Designing a minibinder against a DUF2489 domain-containing protein

The target is a DUF2489 domain-containing protein from Methylovulum psychrotolerans.

Target sequence: MANEQEMSATRQRVASVAQAMLSGELAFLEGVFELAELSHDPALARHDAGLRLFVVMASELDGLPIGPARQYWSKAALLRHQPSIEAATVWARGLSAEALRNLVARFGGNGVCGLDDG

Starting binder sequence: ELVFFDAEVEFYADDGYARFRFRVDDGDFFDVELPPRPGVMYKVAFDDFRFYFFYDGDVWTVIILPRAGGPALIFEVLDDRDFDRPRFVRRFR

A model of the two together, with the target as the first chain:
């Protein structure tokens, strides 16, 4: 399993991604997929119910041309899906804004927050 | 205008299944019985909601997505052998 440095780094990445989604530095739906991937990272010693939300959201967004999959879509297909991507972003923000703030609070602060070290 | 809701969750275990009873706001109760299979995501639709259940071998996580919009509700049920009630509830209002 992950050592203490890897666990701390992964927790900091969760907080960083969540903060970037809130600030607009990271495209919101890209952040959803990043947090969903981090939810499965073995360096997180235990599951986190808040991160599970992003797994659920990623499942609901499956089939949209987001992230690396976007490169495999024709420009016409991307244009056709743009309204769906915009609607999904509005939906995702409304669904998860509080969860993101909680992730920043729990996983931020030099890697000492949350339930990891008590 | 954003719509917020509350959900009440009761958790019981019987005959190797986990039983969840839900009521959202003042709505009707409904029941879900699920085998505790680690790594499986169960998805249940009821009324204007989507319910997702995750069991990790120890803890159930329940996520409720409202169709009307607004924040998801997240529950973590820290069950032991006494499945009288949820041990942990997170709500967004």
């Amino acid at each position: 399993m992950a050592n203490e440095q890897e666990m701390s780094a992964t927790r900091q990445r969760v907080a960083s991604v969540a903060q970037a989604m809130l600030s607009g530095e990271l495209a919101f739906l890209e952040g959803v997929f990043e947090l969903a991937e981090l939810s499965h990272d073995p360096a997180l010693a235990r599951h986190d119910a808040g991160l599970r939300l992003f797994v659920v959201m990623a499942s609901e967004l499956d089939g949209l041309p987001i992230g690396p999959a976007r490169q495999y879509w024709s420009k016409a297909a991307l244009l056709r899906h743009q309204p769906s991507i915009e609607a999904a972003t509005v939906w995702a923000r409304g669904l998860s804004a509080e969860a993101l703030r909680n992730l920043v609070a729990r996983f931020g602060g030099n890697g000492v927050c949350g339930l990891d070290d008590g | 205008e954003l719509v917020f809701f509350d959900a009440e969750v009761e958790f019981y275990a019987d005959d190797g299944y986990a039983r969840f009873r839900f009521r959202v706001d003042d709505g009707d109760f409904f029941d879900v019985e699920l085998p505790p299979r680690p790594g499986v995501m169960y998805k249940v639709a009821f009324d204007d909601f989507r319910f997702y259940f995750f069991y990790d071998g120890d803890v159930w996580t329940v996520i409720i997505l409202p169709r009307a919009g607004g924040p998801a509700l997240i529950f973590e049920v820290l069950d032991d052998r006494d499945f009288d009630r949820p041990r942990f509830v997170r709500r967004f209002r």

Every structure here is a computed model of binder and target together, so the binding outcomes are predictions, not measurements.

The binder's Pro71 sits in a loop and grazes the target's Gly94 and Leu95. Would mutating Pro71 to Val help or hurt, with the starting design as the reference? It is predicted to hurt. Valine makes no steady contact and the binder shifts, parting its Ile63 from target Leu53 and its Leu65 from target Val56. Proline's ring restricts the backbone, so it probably matters by shaping the loop.

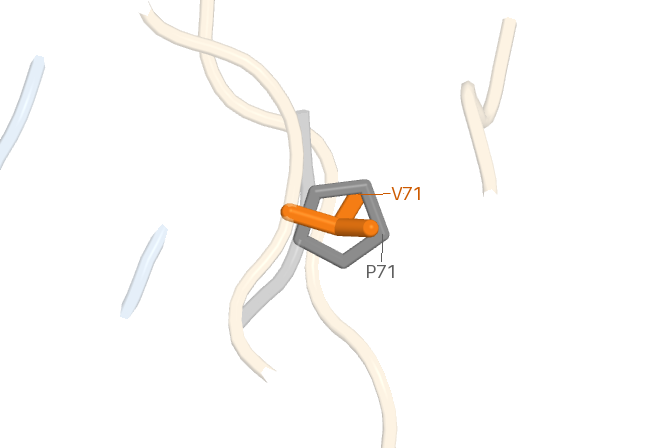
Pro71 to Val, with the old binder laid onto the new pose and no target residue near enough to draw; close-ups show the old side chain in gray, the new in orange and target residues in blue. Dashes in these pictures mark polar contacts in a single prediction; the discussion ignores those that don't recur across predictions.

Next in that loop, binder Ala72 rests against target Leu53 and Leu95 and forms a backbone-to-backbone hydrogen bond with Leu95. If we mutate Ala72 to Ser, do we lose affinity? Yes, predicted affinity falls. The variant cannot be placed on the target with confidence. A plausible reason is that a polar hydroxyl is costly to bury between leucines.

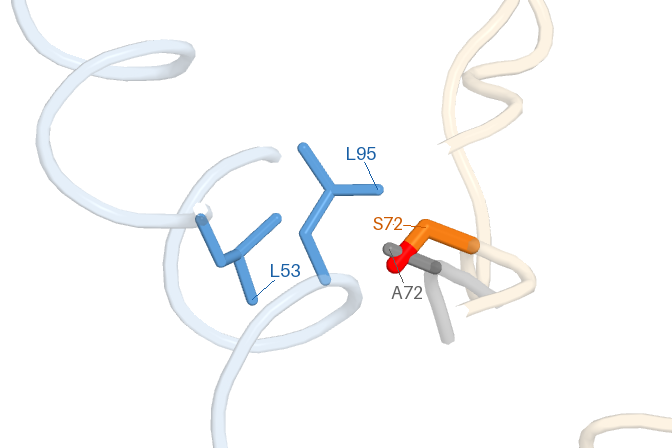
Ala72 to Ser, with target Leu53 and Leu95.

Binder Ala68, a loop residue, has no steady contact with the target. How does Ala68 to Asp change binding? It boosts predicted binding, and this variant becomes the reference. Aspartate has no steady contact either, so the contacts do not explain the gain, though an exposed loop may simply suit a charged side chain.

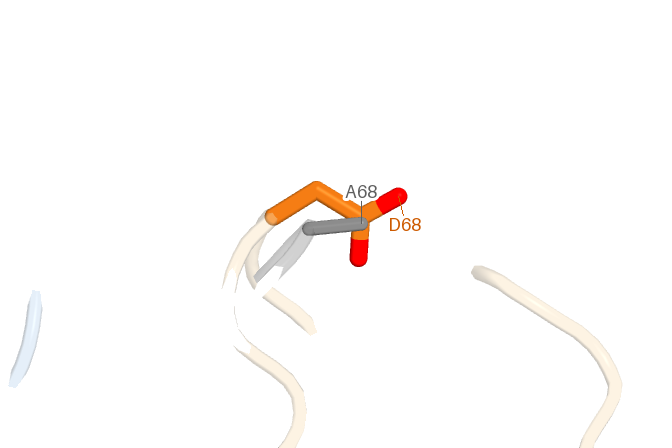
Ala68 to Asp, with no target residue near enough to draw.

In this reference, binder Pro71 lightly touches target Gly94, Leu95 and Glu98. Does Pro71 to Phe raise binding? It doesn't; it lowers predicted binding sharply. The phenylalanine only brushes Leu95. Binder Ala72 loses its contact with target Leu53 and its hydrogen bond to Leu95, and binder Ile74 leaves target Ala49. As with valine, the damage reaches other residues, suggesting that proline holds its neighbors in position.

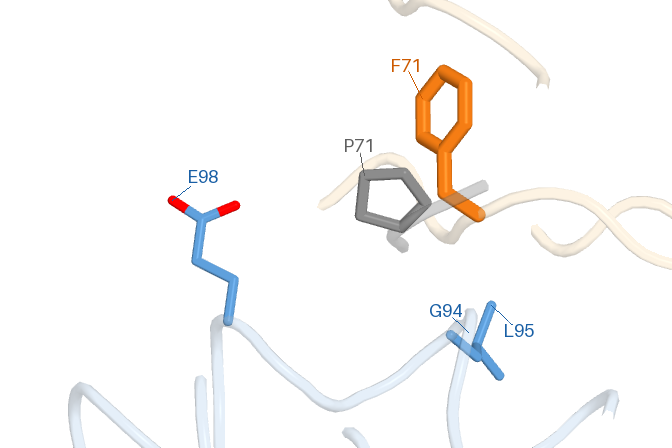
Pro71 to Phe, with target Gly94, Leu95 and Glu98.

Glu76, on the binder's seventh strand, lies against target Ala49. Would Glu76 to His help or hurt? It is predicted to hurt badly. No reliable bound arrangement emerges. Histidine removes a negative charge near target Arg52 and puts a ring in place of a flexible chain; either could be responsible.

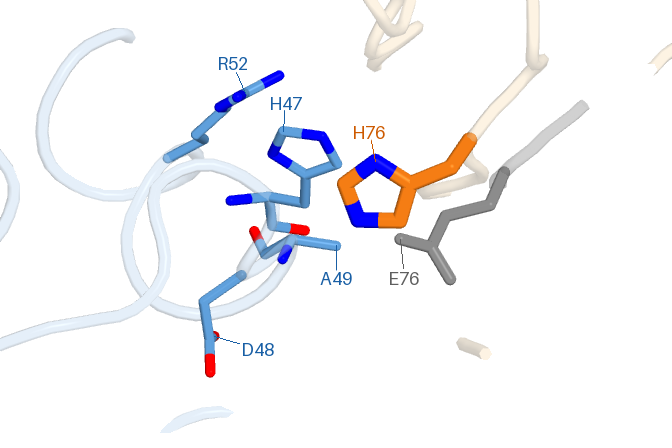
Glu76 to His, with target His47, Asp48, Ala49 and Arg52.

Pro66, on the binder's sixth strand, presses against target Leu95. If we mutate Pro66 to Ala, do we lose affinity? Yes, modeled affinity falls steeply. Alanine keeps no steady contact, and the binder moves: its Thr61 leaves target Ala49, its Ile63 leaves target Arg52, and its Ala72 leaves target Leu53. This proline likely supplies both a nonpolar surface and a firm backbone leading into the loop.

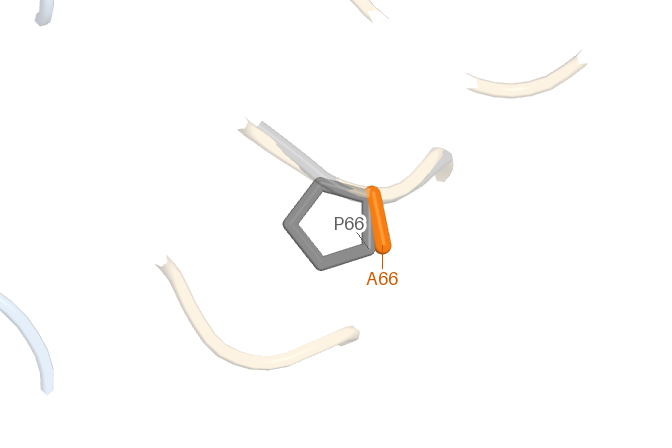
Pro66 to Ala, with the old binder laid onto the new pose and no target residue near enough to draw.

Phe54, on the binder's fifth strand, lies across target Arg52 and Val56. How does Phe54 to Asp change binding? It leaves predicted binding about as it is, and the reference stays. Aspartate gives up the aromatic packing but forms a salt bridge with Arg52, while binder Arg50 comes to rest on target Glu60. The gains seem to offset the loss. Arginine has both a hydrocarbon stem and a charged tip, which may be why such different partners suit it.

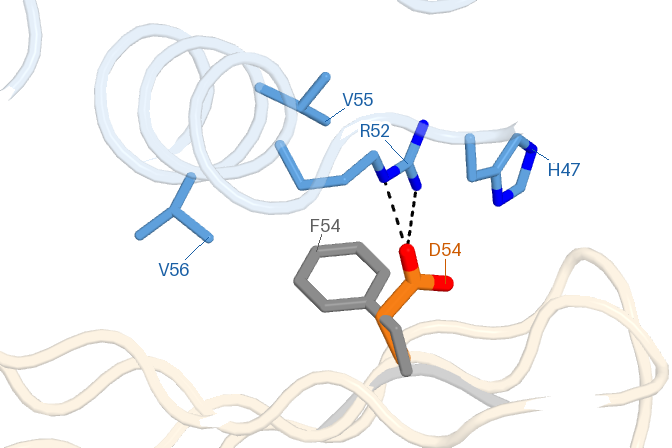
Phe54 to Asp, with target His47, Arg52, Val55 and Val56.

Binder Ala72 still nestles against target Leu53 and Leu95, with its backbone hydrogen bond to Leu95. Does Ala72 to Met raise binding? It doesn't; the prediction is far worse. The model finds no dependable way to seat the binder. Methionine is nonpolar like the leucines, but probably too long for a spot where the backbones come close enough to bond.

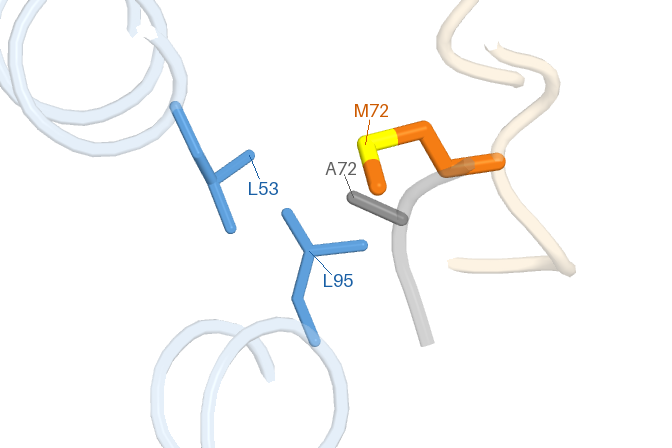
Ala72 to Met, with target Leu53 and Leu95.

Phe92, in the binder's C-terminal tail, leans on target Ala49 and Arg106. Would Phe92 to Tyr help or hurt? Neither, really, by the prediction, so the reference is unchanged. Tyrosine keeps those contacts, reaches target Gly50 and hydrogen-bonds to Arg106. The shared ring probably does the useful work, while the new bond may only replace one the hydroxyl would make with water.

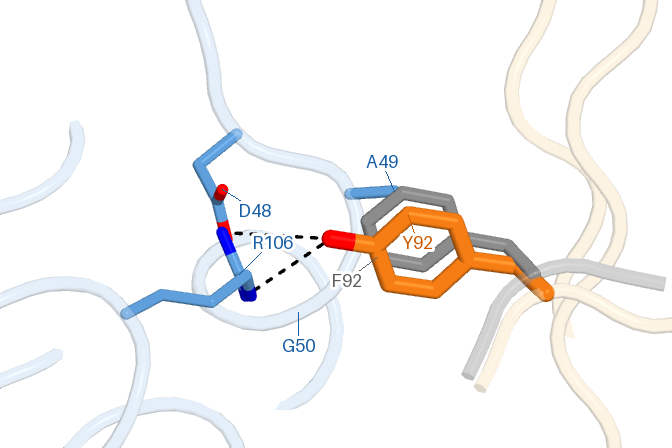
Phe92 to Tyr, with target Asp48, Ala49, Gly50 and Arg106.

Tyr52, on the binder's fifth strand, covers target Val56 and Glu60 and hydrogen-bonds to the glutamate. If we mutate Tyr52 to Arg, do we lose affinity? Yes, expected affinity drops a long way. The variant has no trustworthy placement on the target. Arginine could in principle pair with Glu60, but tyrosine seems better suited to serving a nonpolar valine and an acid at once.

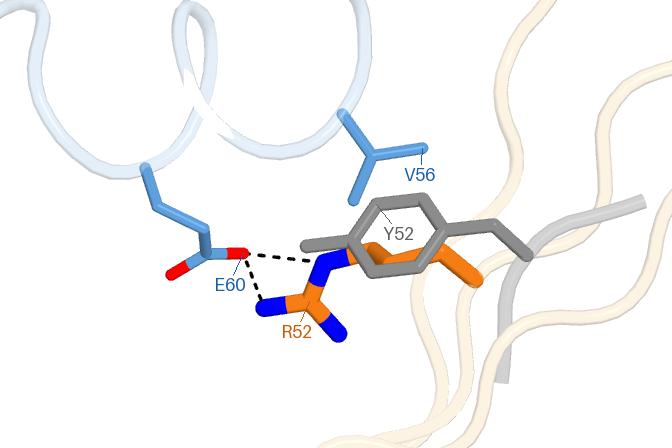
Tyr52 to Arg, with target Val56 and Glu60.

Binder Ala72 offers just a methyl group to target Leu53 and Leu95, alongside its backbone bond. How does Ala72 to Gly change binding? It severely erodes predicted binding. The bound position is again uncertain. Glycine removes the methyl and loosens the backbone. Taken with serine and methionine, this suggests a site that needs a side chain both small and nonpolar.

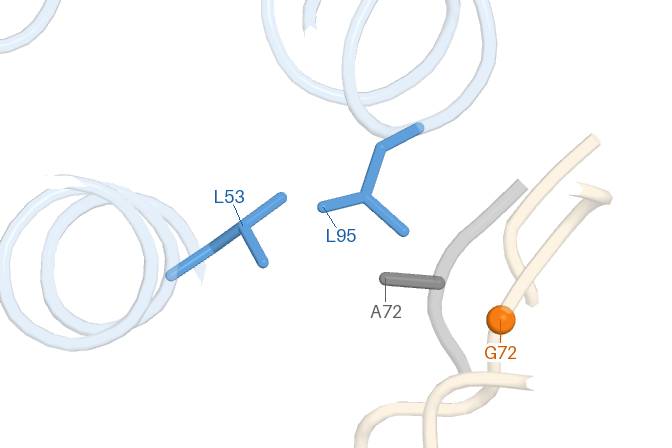
Ala72 to Gly, with the variant laid onto the earlier design's pose beside target Leu53 and Leu95.

In the tail, binder Phe92 still meets target Ala49 and Arg106. Does Phe92 to Met raise binding? It doesn't; it lowers it in the model. Methionine holds no steady contact with the target. Since tyrosine is tolerated, a flat aromatic ring appears to matter here more than nonpolar character alone.

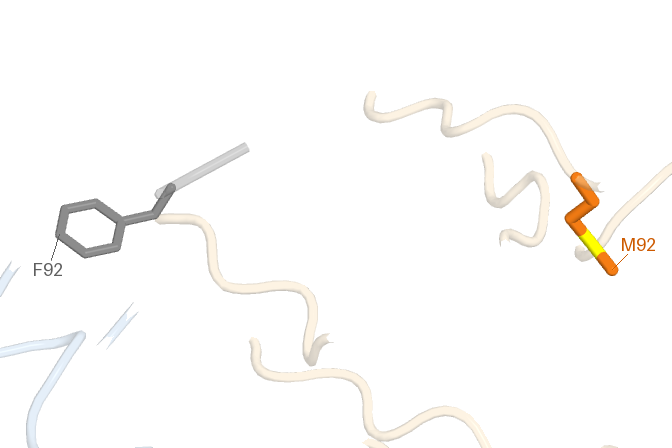
Phe92 to Met, with the old binder laid onto the new pose and no target residue near enough to draw.

Phe46, on the binder's fourth strand, makes no lasting contact with the target. Would Phe46 to Leu help or hurt? It is predicted to help, and the variant becomes the reference, keeping Asp68 as well. Leucine also stays clear of the target, but binder Arg50 now lies against target Glu60. The smaller side chain may let nearby strands settle differently. That same contact appears with Phe54 to Asp without a net gain, so it may not be the whole explanation.

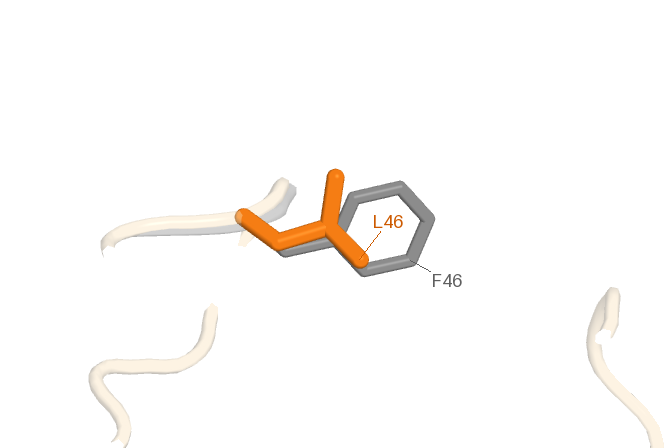
Phe46 to Leu, with no target residue near enough to draw.

With Asp68 and Leu46 in place, binder Pro71 skims target Gly94 and Leu95. If we now mutate Pro71 to Val, do we lose affinity? Yes, computed affinity falls, this time by a large margin. No convincing complex results. The carried mutations evidently do not relieve the loop's apparent need for proline.

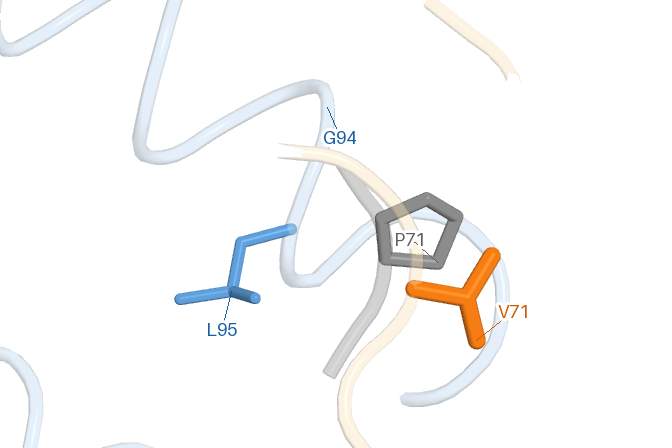
Pro71 to Val, with target Gly94 and Leu95.

Arg67, in a binder loop, makes only glancing contact with target Trp91. How does Arg67 to Leu change binding? It greatly erodes predicted binding. Leucine just grazes target Glu60 and Trp91. Binder Met41 gains contact with target Arg52 and Val56, and binder Phe54 trades target Val56 for His47. Meanwhile, the salt bridges from binder Arg50 to target Glu60 and from binder Arg91 to target Glu98 disappear. The added packing apparently cannot make up for what is lost.

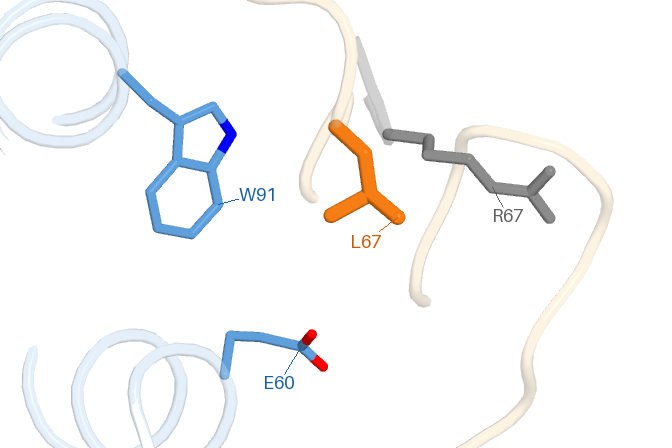
Arg67 to Leu, with target Glu60 and Trp91.

Arg90, in the binder's tail, has no steady target contact. Does Arg90 to Val raise binding? It doesn't; predicted binding is much weaker. Valine makes no steady contact either. Binder Met41 picks up target Val56 and binder Glu76 picks up target Ala49, but binder Arg91 loses its salt bridge to target Glu98, and binder Phe92 lets go of target Ala49 and Arg106. Arg90 probably helps orient the tail so that its neighbors can engage.

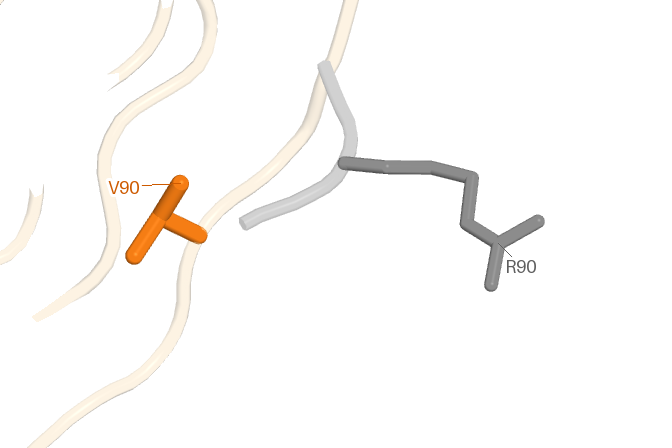
Arg90 to Val, with the old binder laid onto the new pose and no target residue near enough to draw.

Phe5, in a loop near the binder's N-terminus, has no consistent contact with the target. Would Phe5 to Tyr help or hurt? It is predicted to hurt a great deal. Tyrosine also stays off the target. Binder Glu76 gains contact with target Ala49, while binder Arg93 loses a backbone hydrogen bond to target Asn102. These modest changes hardly explain so large a drop; the hydroxyl may disturb the binder's own packing.

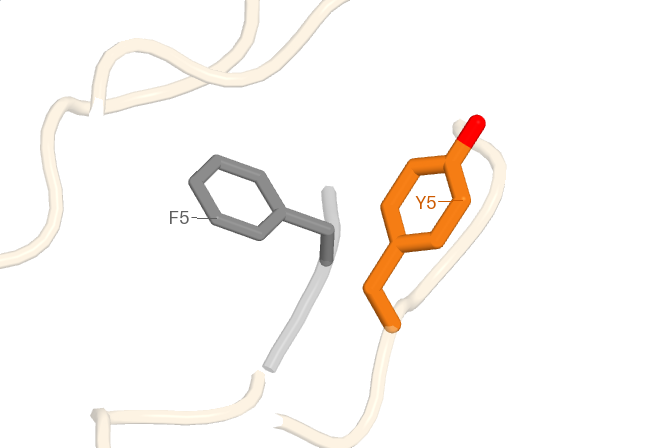
Phe5 to Tyr, with no target residue near enough to draw.

Phe11, on the binder's first strand, likewise lacks steady target contact. If we mutate Phe11 to Ile, do we lose affinity? Yes, predicted affinity falls heavily. Isoleucine gains no contact, binder Arg50 loses its packing and salt bridge with target Glu60, and binder Arg91 loses its salt bridge with target Glu98. The ring may support the fold that presents those arginines.

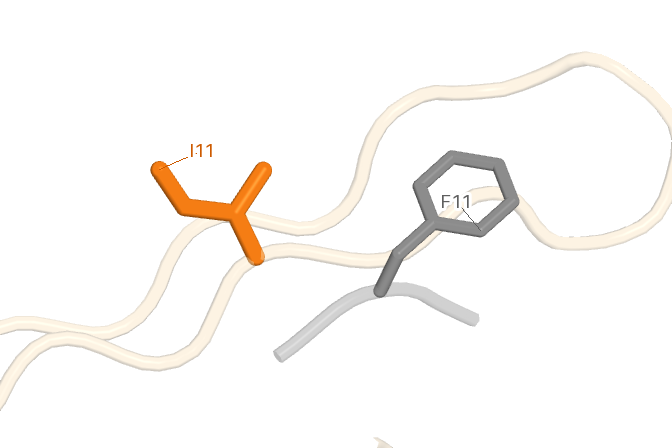
Phe11 to Ile, with no target residue near enough to draw.

The best design overall carries Ala68 to Asp and Phe46 to Leu. It is predicted to bind far better than the start, with a confidently modeled interface, although neither mutated residue steadily touches the target.

Final binder sequence: ELVFFDAEVEFYADDGYARFRFRVDDGDFFDVELPPRPGVMYKVALDDFRFYFFYDGDVWTVIILPRDGGPALIFEVLDDRDFDRPRFVRRFR

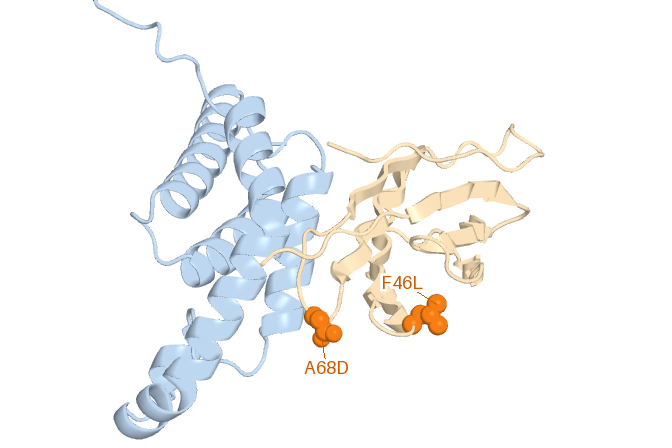
The whole final complex, with the target in pale blue, the binder in pale orange and the side chains that differ from the start as orange spheres.

The predictions favor a binder that covers the target's helical patch of Ala49, Leu53, Val56 and Leu95 with nonpolar side chains. Binder Ile63, Leu65 and Ile74 help provide that cover, though no variant tests them. Among the tested positions, the predictions favor alanine at 72 against the leucines, prolines at 66 and 71, tyrosine at 52 against target Val56 and Glu60, and an aromatic ring at 92 against target Ala49 and Arg106. Position 54 accepts either phenylalanine or aspartate beside target Arg52.

Around that patch, the favored design matches the target's charges, with binder Lys43 and Arg50 at target Glu60 and binder Arg91 at target Glu98. Away from direct contact, it has aspartate at 68 and leucine at 46. The predictions argue against making position 72 larger, smaller or polar, replacing either proline, putting histidine at 76, or exchanging Arg67 or Arg90 for a nonpolar residue. They also favor keeping binder Phe5 and Phe11, which seem to support the interface without steadily touching the target.